Changing a minibinder against a peptidase M15A domain

The target is the Peptidase M15A C-terminal domain-containing protein from an Ignavibacteria bacterium.

Target sequence: MTNGGIMDDFWEGIKWFKPEEFMCKHLMPGVCEHKGEDMMSHEFVRRLDFIREEFGKPLIVTSGFRCEKYDRSIGGKGNHPKGDAGDLLVAKGEDMYLFIDICHRAKIARIMVYKSKPHIHIDMIVNKPEGLFVL

Starting binder: MAAPLSPEELAEIEAEFNRAWAALEPLLRGYSPETRAAIRQEALRLLKIYRRAGYLPSPEEVIEWKIKDAREVFGEEQ

Structure prediction before any mutation:
Amino acid sequence: MTNGGIMDDFWEGIKWFKPEEFMCKHLMPGVCEHKGEDMMSHEFVRRLDFIREEFGKPLIVTSGFRCEKYDRSIGGKGNHPKGDAGDLLVAKGEDMYLFIDICHRAKIARIMVYKSKPHIHIDMIVNKPEGLFVL
Amino acid sequence: MAAPLSPEELAEIEAEFNRAWAALEPLLRGYSPETRAAIRQEALRLLKIYRRAGYLPSPEEVIEWKIKDAREVFGEEQ
Repeated sequence: MTNGGIMDDFWEGIKWFKPEEFMCKHLMPGVCEHKGEDMMSHEFVRRLDFIREEFGKPLIVTSGFRCEKYDRSIGGKGNHPKGDAGDLLVAKGEDMYLFIDICHRAKIARIMVYKSKPHIHIDMIVNKPEGLFVL
Repeated sequence: MAAPLSPEELAEIEAEFNRAWAALEPLLRGYSPETRAAIRQEALRLLKIYRRAGYLPSPEEVIEWKIKDAREVFGEEQ
């Protein structure tokens, strides 16, 4: 099963997000070549859609897919290039507690909370340690 | 969902950012021009998203987060 026509139909079934929210945001011509929404894991996007539905409040995606060149150039550690990760704005406190609970119920494998940064990182990377990490 | 930033708000954010960048860019002198440009662009992009969403980190804080990220990957020099 290929993602071409299925990808268009796939996104029609996604309630709370559009493909452009996950596109690599590299604005430097010639530094990277990427194919926007075609690079997201559909399983990850489905889980995020479920999470958004359960959370009941907007989730702003600050980063989704990042191509390998861009990811490295901005100090990324290889969590975004496979399209199975997202960074989302979630206020610390009650909202973050609720969000993390929903992520756990949705079987999100990895959650990274940052002491100072406003976003939370989640991913389904299979070859890295699972859990919730405070960075 | 949040209202777009007005042209005046964008200009003010960019002016704030440009002053912070000028003060902090020397910390990146060991990196390639391409890497420095990518860091600048990502920090500015994030600042705009945060401001539109009502989060108020300073431009210096956002730039410093990205500099720290780069140092963890590249050290002080590429």

Every structure and binding outcome here is predicted from computer models, not measured.

Is p.Tyr50His/p.Asp69Ile a gain, a loss or neutral? The binder's Tyr50, in helix 2, lies against target Leu89 and Pro118, while Asp69, in helix 3, forms a salt bridge with target Lys117. The prediction is a large loss, so the starting design remains the parent. The variant has no reliable placement, leaving the cause open.

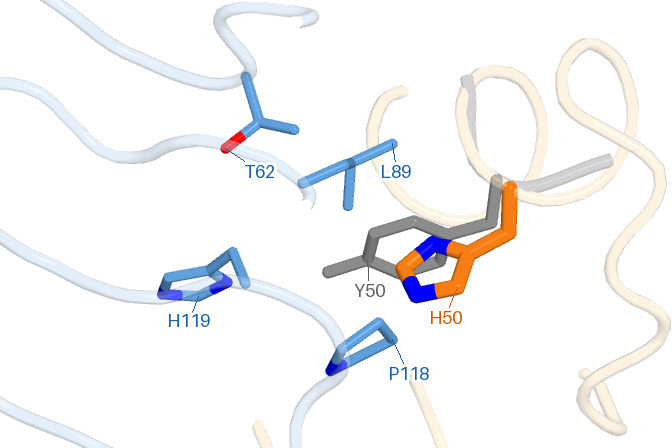
p.Tyr50His laid onto the parent's pose near target Thr62, Leu89, Pro118 and His119, with the old side chain gray, the new one orange and the target blue. Only one of the repeated predictions is pictured each time, with dashes for its possible hydrogen bonds; some don't hold up in repeat predictions, and the text doesn't count them.

Can p.Ala37Glu/p.Ala53Val be regarded as beneficial? Both alanines sit in helix 2, Ala37 grazing target Met28 and Ala53 target Ile60 and Leu89. No, the pair is predicted to be detrimental. Glu37 reaches Met28, but Val53 only brushes Leu89, which the binder's Tyr55 stops packing against. The branched valine may disturb its neighbor.

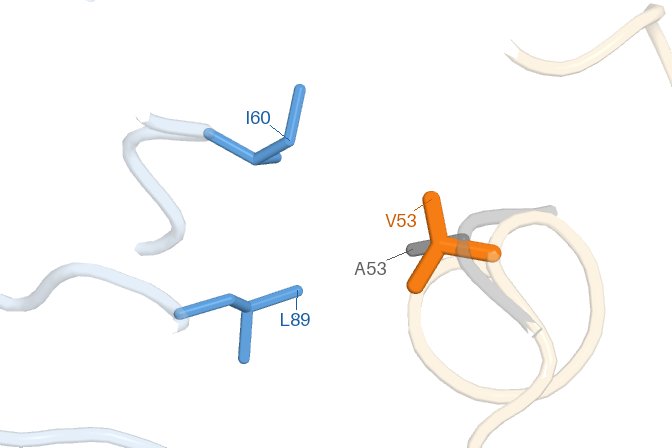
p.Ala53Val beside target Ile60 and Leu89.

Should p.Asp69Thr/p.Val73Thr count as gaining binding? Asp69 pairs with target Lys117, and Val73, also in helix 3, rests on target Arg72 and Gly75. No, predicted binding is about level, and the parent stays. Thr69 gives up the salt bridge, while Thr73 hydrogen-bonds to the Gly75 backbone, possibly compensating.

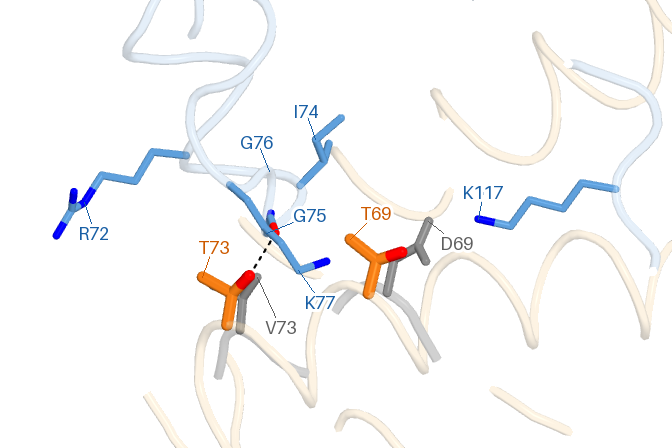
p.Asp69Thr/p.Val73Thr near target Arg72, Gly75 and Lys117.

Is p.Gln41His/p.Ala70Val likely to harm binding? Gln41, in helix 2, leans on target Leu27, and Ala70, in helix 3, just reaches target Gly75. No, it is predicted to help, and this design becomes the parent. His41 meets target His26 and Tyr70 and hydrogen-bonds to the target's Lys25 backbone, while Val70 covers target Ile74 and Gly75. Both the ring and the added nonpolar bulk plausibly improve the fit.

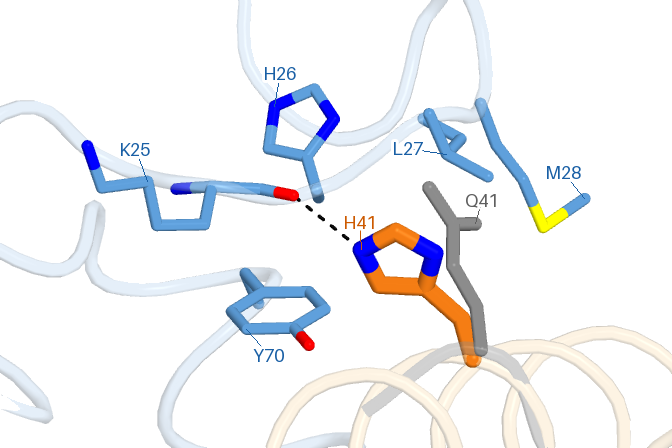
p.Gln41His among target Lys25, His26, Leu27 and Tyr70.

Does p.Asp69Ala/p.Phe74Leu rate as gain, loss or neutral? Asp69 bridges to target Lys117, and Phe74, in helix 3, lies on target Arg72. It is predicted to be neutral and is not kept. Leu74 preserves that packing, and Ala69 touches target Gly75. The salt bridge again looks dispensable, though a new hydrogen bond from binder Arg45 to target Ser63 may offset its loss.

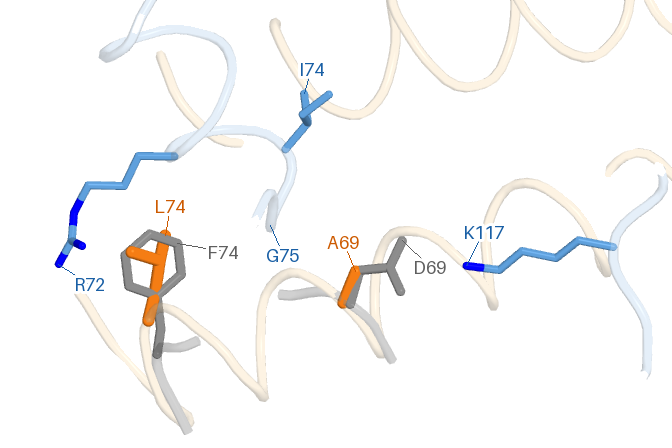
p.Asp69Ala/p.Phe74Leu near target Arg72, Gly75 and Lys117.

Is p.Tyr55Trp/p.Glu72Trp beneficial for engaging the target? The loop residue Tyr55 contacts target Leu89, Ala91 and Pro118 and hydrogen-bonds to the Ala91 backbone. Glu72, in helix 3, pairs with target Lys77. No, the models find it detrimental. Trp55 trades Leu89 for target Val90 and lacks the hydrogen bond, while Trp72 scarcely reaches Lys77. Poorer ring fit or the missing charge pair could be responsible.

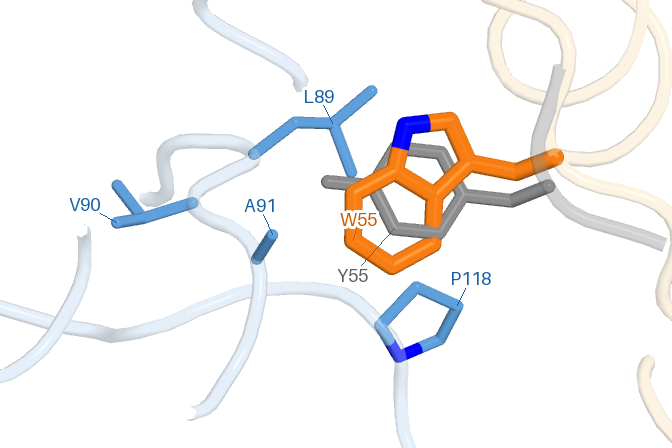
p.Tyr55Trp against target Leu89, Val90, Ala91 and Pro118.

Is p.Ala38Ile/p.Glu42Ala a gain-of-binding variant? In helix 2, Ala38 sits against target Tyr70 and Ser73, and Glu42 hydrogen-bonds to that tyrosine and touches target Ile74. No, predicted binding falls sharply. Ile38 contacts target Met28, Ser73 and Ile74, and Ala42 keeps only Ile74. Both positions lose their packing on Tyr70, as does binder His41, which suggests that this target ring is an anchor.

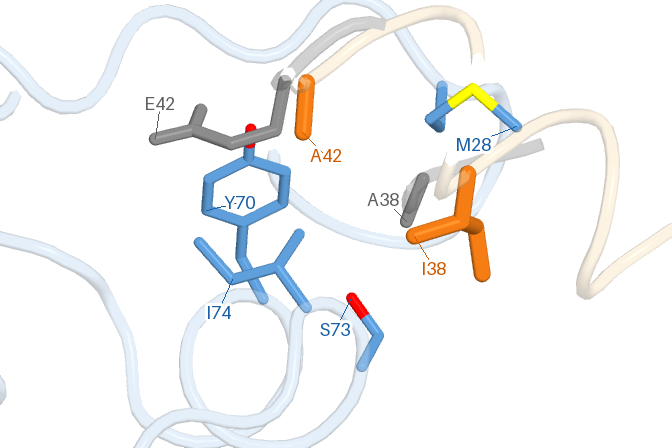
p.Ala38Ile/p.Glu42Ala around target Met28, Tyr70, Ser73 and Ile74.

Would p.Lys66Ala/p.Phe74Tyr be harmful? Lys66, in helix 3, now only skims target Ile74, and Phe74 rests on target Arg72. No, the prediction is a benefit, and both substitutions enter the parent. Ala66 makes no lasting contact, while Tyr74 hydrogen-bonds to the Arg72 backbone. That bond may help, as may removing a positive charge near a basic stretch of the target.

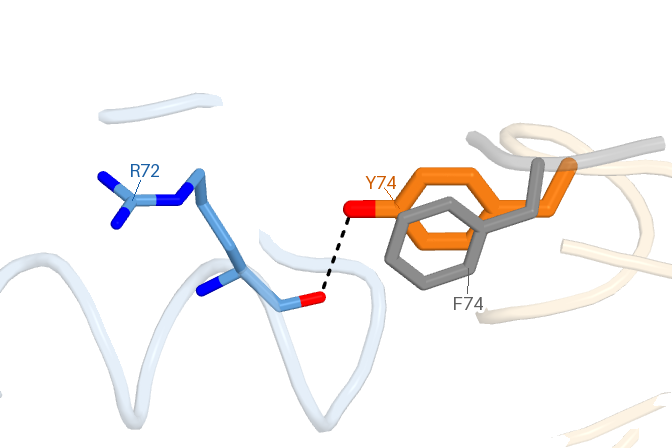
p.Phe74Tyr beside target Arg72.

Where does p.Ile49Val/p.Val73Lys fall: gain, loss or neutral? Ile49, in helix 2, covers target Thr62, and Val73 covers target Gly75. It is a predicted loss. Val49 still meets Thr62, and Lys73 even adds a hydrogen bond to the target's Gly76 backbone. The contacts don't explain the drop, though a lysine near target Lys77 could be unwelcome.

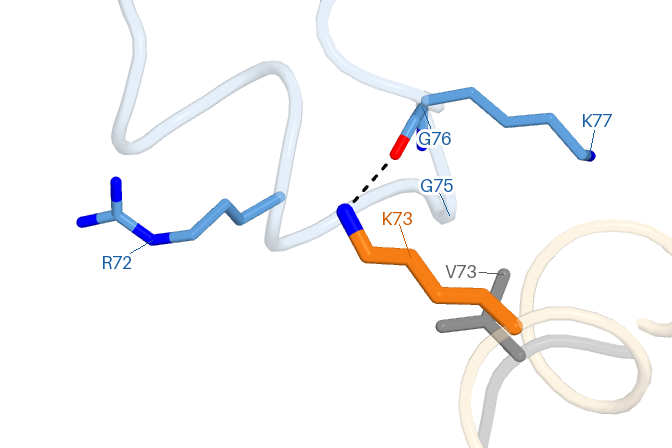
p.Val73Lys near target Arg72, Gly75, Gly76 and Lys77.

Does engagement benefit from p.Met1Gln/p.Pro57Gln? Both positions are in loops, with Met1 on target Pro58 and Pro57 faintly touching target Pro118. No, the change is inconsequential in the models and is set aside. Gln1 loosens its contact while Gln57 gains one with Pro118, so the effects may be small or cancel.

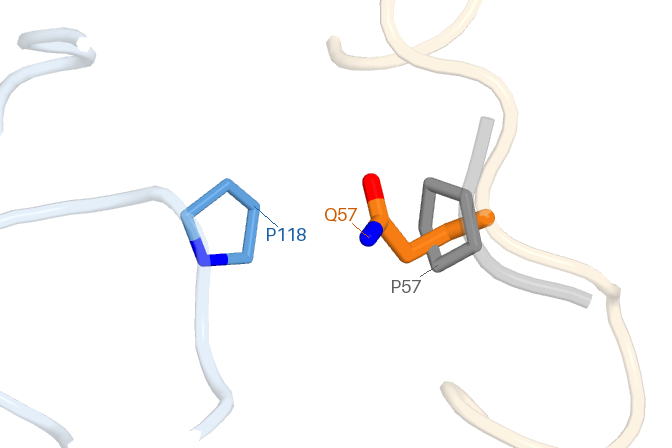
p.Pro57Gln beside target Pro118.

Does p.Thr35Gln/p.Ala37Phe gain binding? In helix 2, Thr35 brushes target Ser73 and Ala37 brushes target Met28. No, computed binding hardly moves, and the parent stands. Gln35 hydrogen-bonds to the Ser73 backbone, and Phe37 spreads over Met28 and target Val31. Extra contact at this edge apparently adds little.

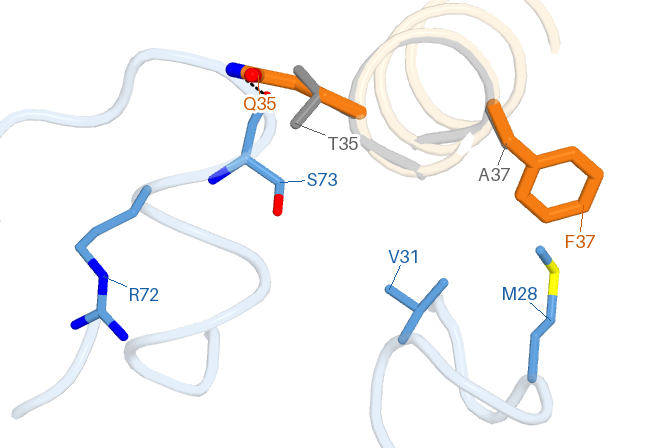
p.Thr35Gln/p.Ala37Phe near target Met28, Val31 and Ser73.

Is p.Glu42Val/p.Val73Ile likely to hurt? Glu42 hydrogen-bonds to target Tyr70, and Val73 lies on target Gly75. Yes, the predicted harm is severe. No dependable pose emerges. Valine cannot supply the glutamate's hydrogen bond, and this second steep drop on replacing Glu42 points to that position, although the larger Ile73 may contribute.

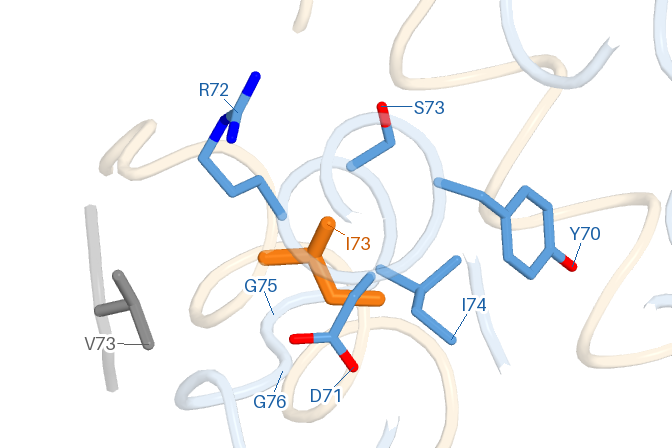
p.Val73Ile laid onto the parent's pose near target Arg72, Ile74, Gly75 and Gly76.

Is p.Glu34Trp/p.Tyr55Phe best labeled gain, loss or neutral? Glu34, in helix 2, forms a salt bridge with target Lys69, and Tyr55 packs against target Leu89 and Pro118 while bonding to the target's Ala91 backbone. The models call it neutral, so it is not carried forward. Trp34 lies across target Met28, Val31 and Lys69, and Phe55 retains the ring contacts. At position 55, the ring seems to matter more than the hydroxyl.

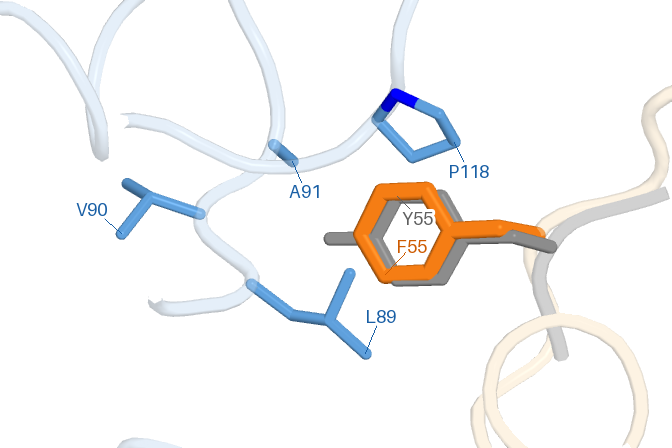
p.Tyr55Phe against target Leu89, Ala91 and Pro118.

Can p.Glu34Tyr/p.Ile39Tyr be called beneficial? Glu34 pairs with target Lys69, and Ile39, also in helix 2, lightly touches target Ser73 and Ile74. No, it is predicted to be strongly detrimental. Tyr34 meets target Met28, Lys69 and Ser73, and Tyr39 meets Ile74. These contacts offer no clear cause, but tryptophan was tolerated at 34, so suspicion falls on bulk at 39.

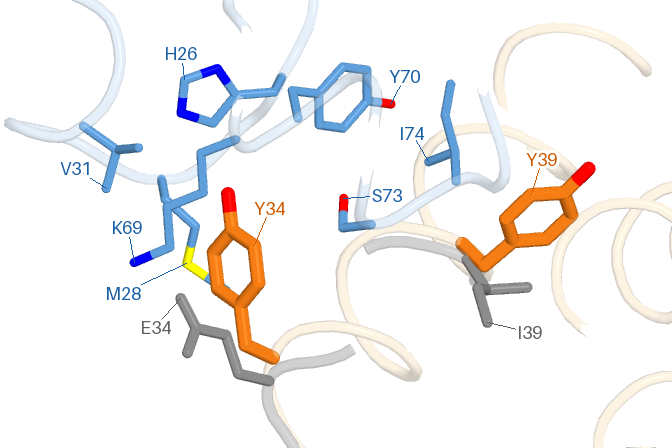
p.Glu34Tyr/p.Ile39Tyr near target Met28, Lys69, Ser73 and Ile74.

Should p.Trp65Phe/p.Asp69Glu be considered a gain? Trp65, in helix 3, spans target Ser116, Lys117 and Pro118, and Asp69 pairs with the same lysine. No, it is expected to lose binding. Glu69 keeps the salt bridge, but Phe65 reaches only Lys117. The smaller ring probably covers too little of this target loop.

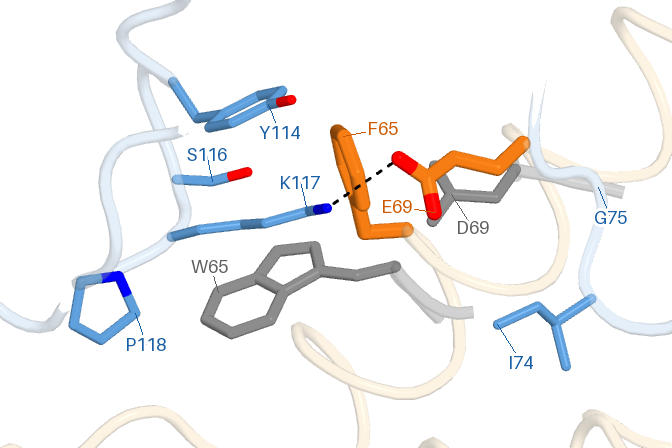
p.Trp65Phe/p.Asp69Glu beside target Ser116, Lys117 and Pro118.

Is harm likely from p.Tyr50Phe/p.Asp69Asn? In this parent, Tyr50 hydrogen-bonds to target His119 as well as touching target Leu89 and Pro118, and Asp69 bridges to target Lys117. Yes, predicted binding weakens. Phe50 keeps the packing without the hydrogen bond, Asn69 loses the bridge, and binder Tyr55 loses its bond to target Ala91. Since earlier designs tolerated losing the bridge, the Tyr50 hydroxyl is the likelier factor.

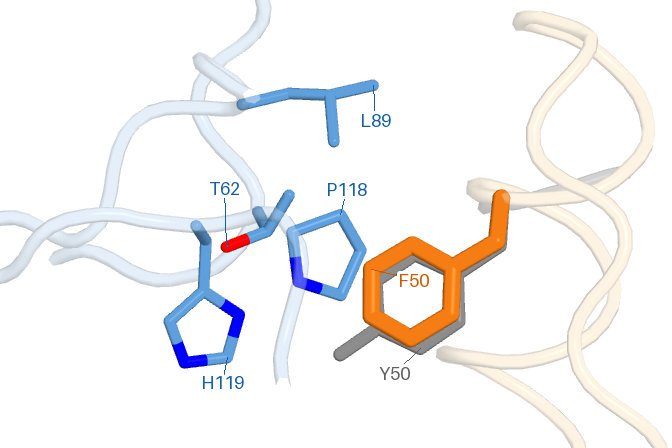
p.Tyr50Phe among target Thr62, Leu89, Pro118 and His119.

Does p.Tyr55Val/p.Asp69Tyr amount to a gain, a loss or neither? Tyr55 contacts target Leu89, Pro118 and the Ala91 backbone, and Asp69 pairs with target Lys117. The prediction is a loss. Val55 still touches Leu89 and Pro118 but drops the hydrogen bond, and Tyr69 lies along target Ile74, Gly75 and Gly76 with no salt bridge. Valine may be too small to replace a ring, or tyrosine too large for position 69.

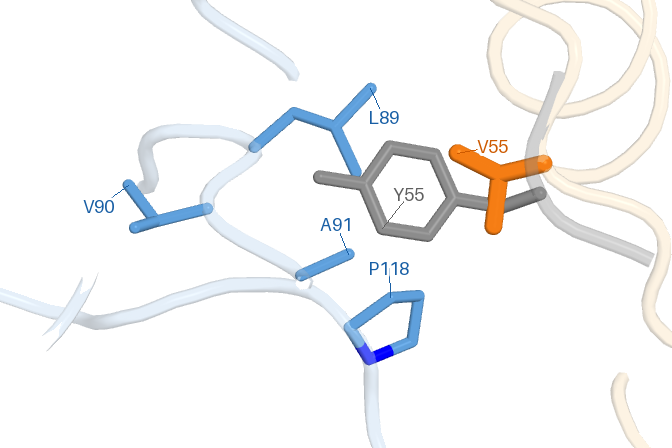
p.Tyr55Val near target Leu89, Ala91 and Pro118.

Is p.Trp65Gln/p.Tyr74His beneficial? Trp65 covers target Ser116, Lys117 and Pro118, and Tyr74 bonds to the target's Arg72 backbone. No, it is detrimental in the models. His74 keeps that bond, but Gln65 touches only Lys117, and binder Tyr50 and Tyr55 lose their hydrogen bonds to the target. The tryptophan may help seat this whole side of the interface.

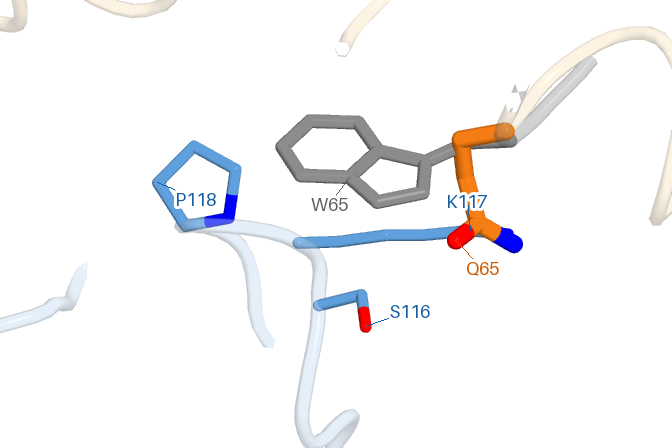
p.Trp65Gln beside target Ser116, Lys117 and Pro118.

The best design overall carries p.Gln41His/p.Lys66Ala/p.Ala70Val/p.Phe74Tyr. It has a confidently modeled interface and is predicted to bind better than the start.

Final binder: MAAPLSPEELAEIEAEFNRAWAALEPLLRGYSPETRAAIRHEALRLLKIYRRAGYLPSPEEVIEWAIKDVREVYGEEQ

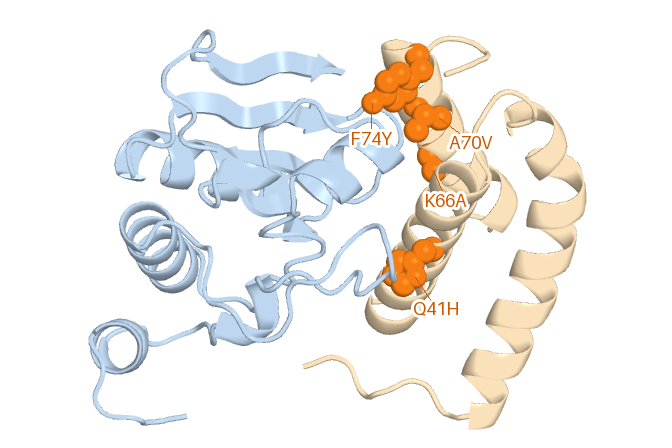
The final complex, with the target pale blue, the binder pale orange and side chains that differ from the start as orange spheres.

Because substitutions came in pairs, what this target wants from each position is an inference. Around target Tyr70 and Ile74, the predictions favor a binder with a small Ala38, a His41 ring, a hydrogen-bonding Glu42 and a compact nonpolar Val70, with Tyr74 reaching the target's Arg72 backbone and alanine at 66. Around target Leu89 and Pro118, they favor aromatics: Tyr50 with its hydroxyl, tyrosine or phenylalanine at 55, and the broad ring of Trp65. Binder Arg45 and Ile49 hold target Thr62 in the final model.

Binder position 69 appears to tolerate alanine or threonine in place of aspartate, and extra contacts from 35 and 37 bring no predicted reward. The predictions argue most strongly against replacing Glu42, then against shrinking Trp65 or changing Tyr50, and more tentatively against added bulk at 38, 39, 53, 69 or 73.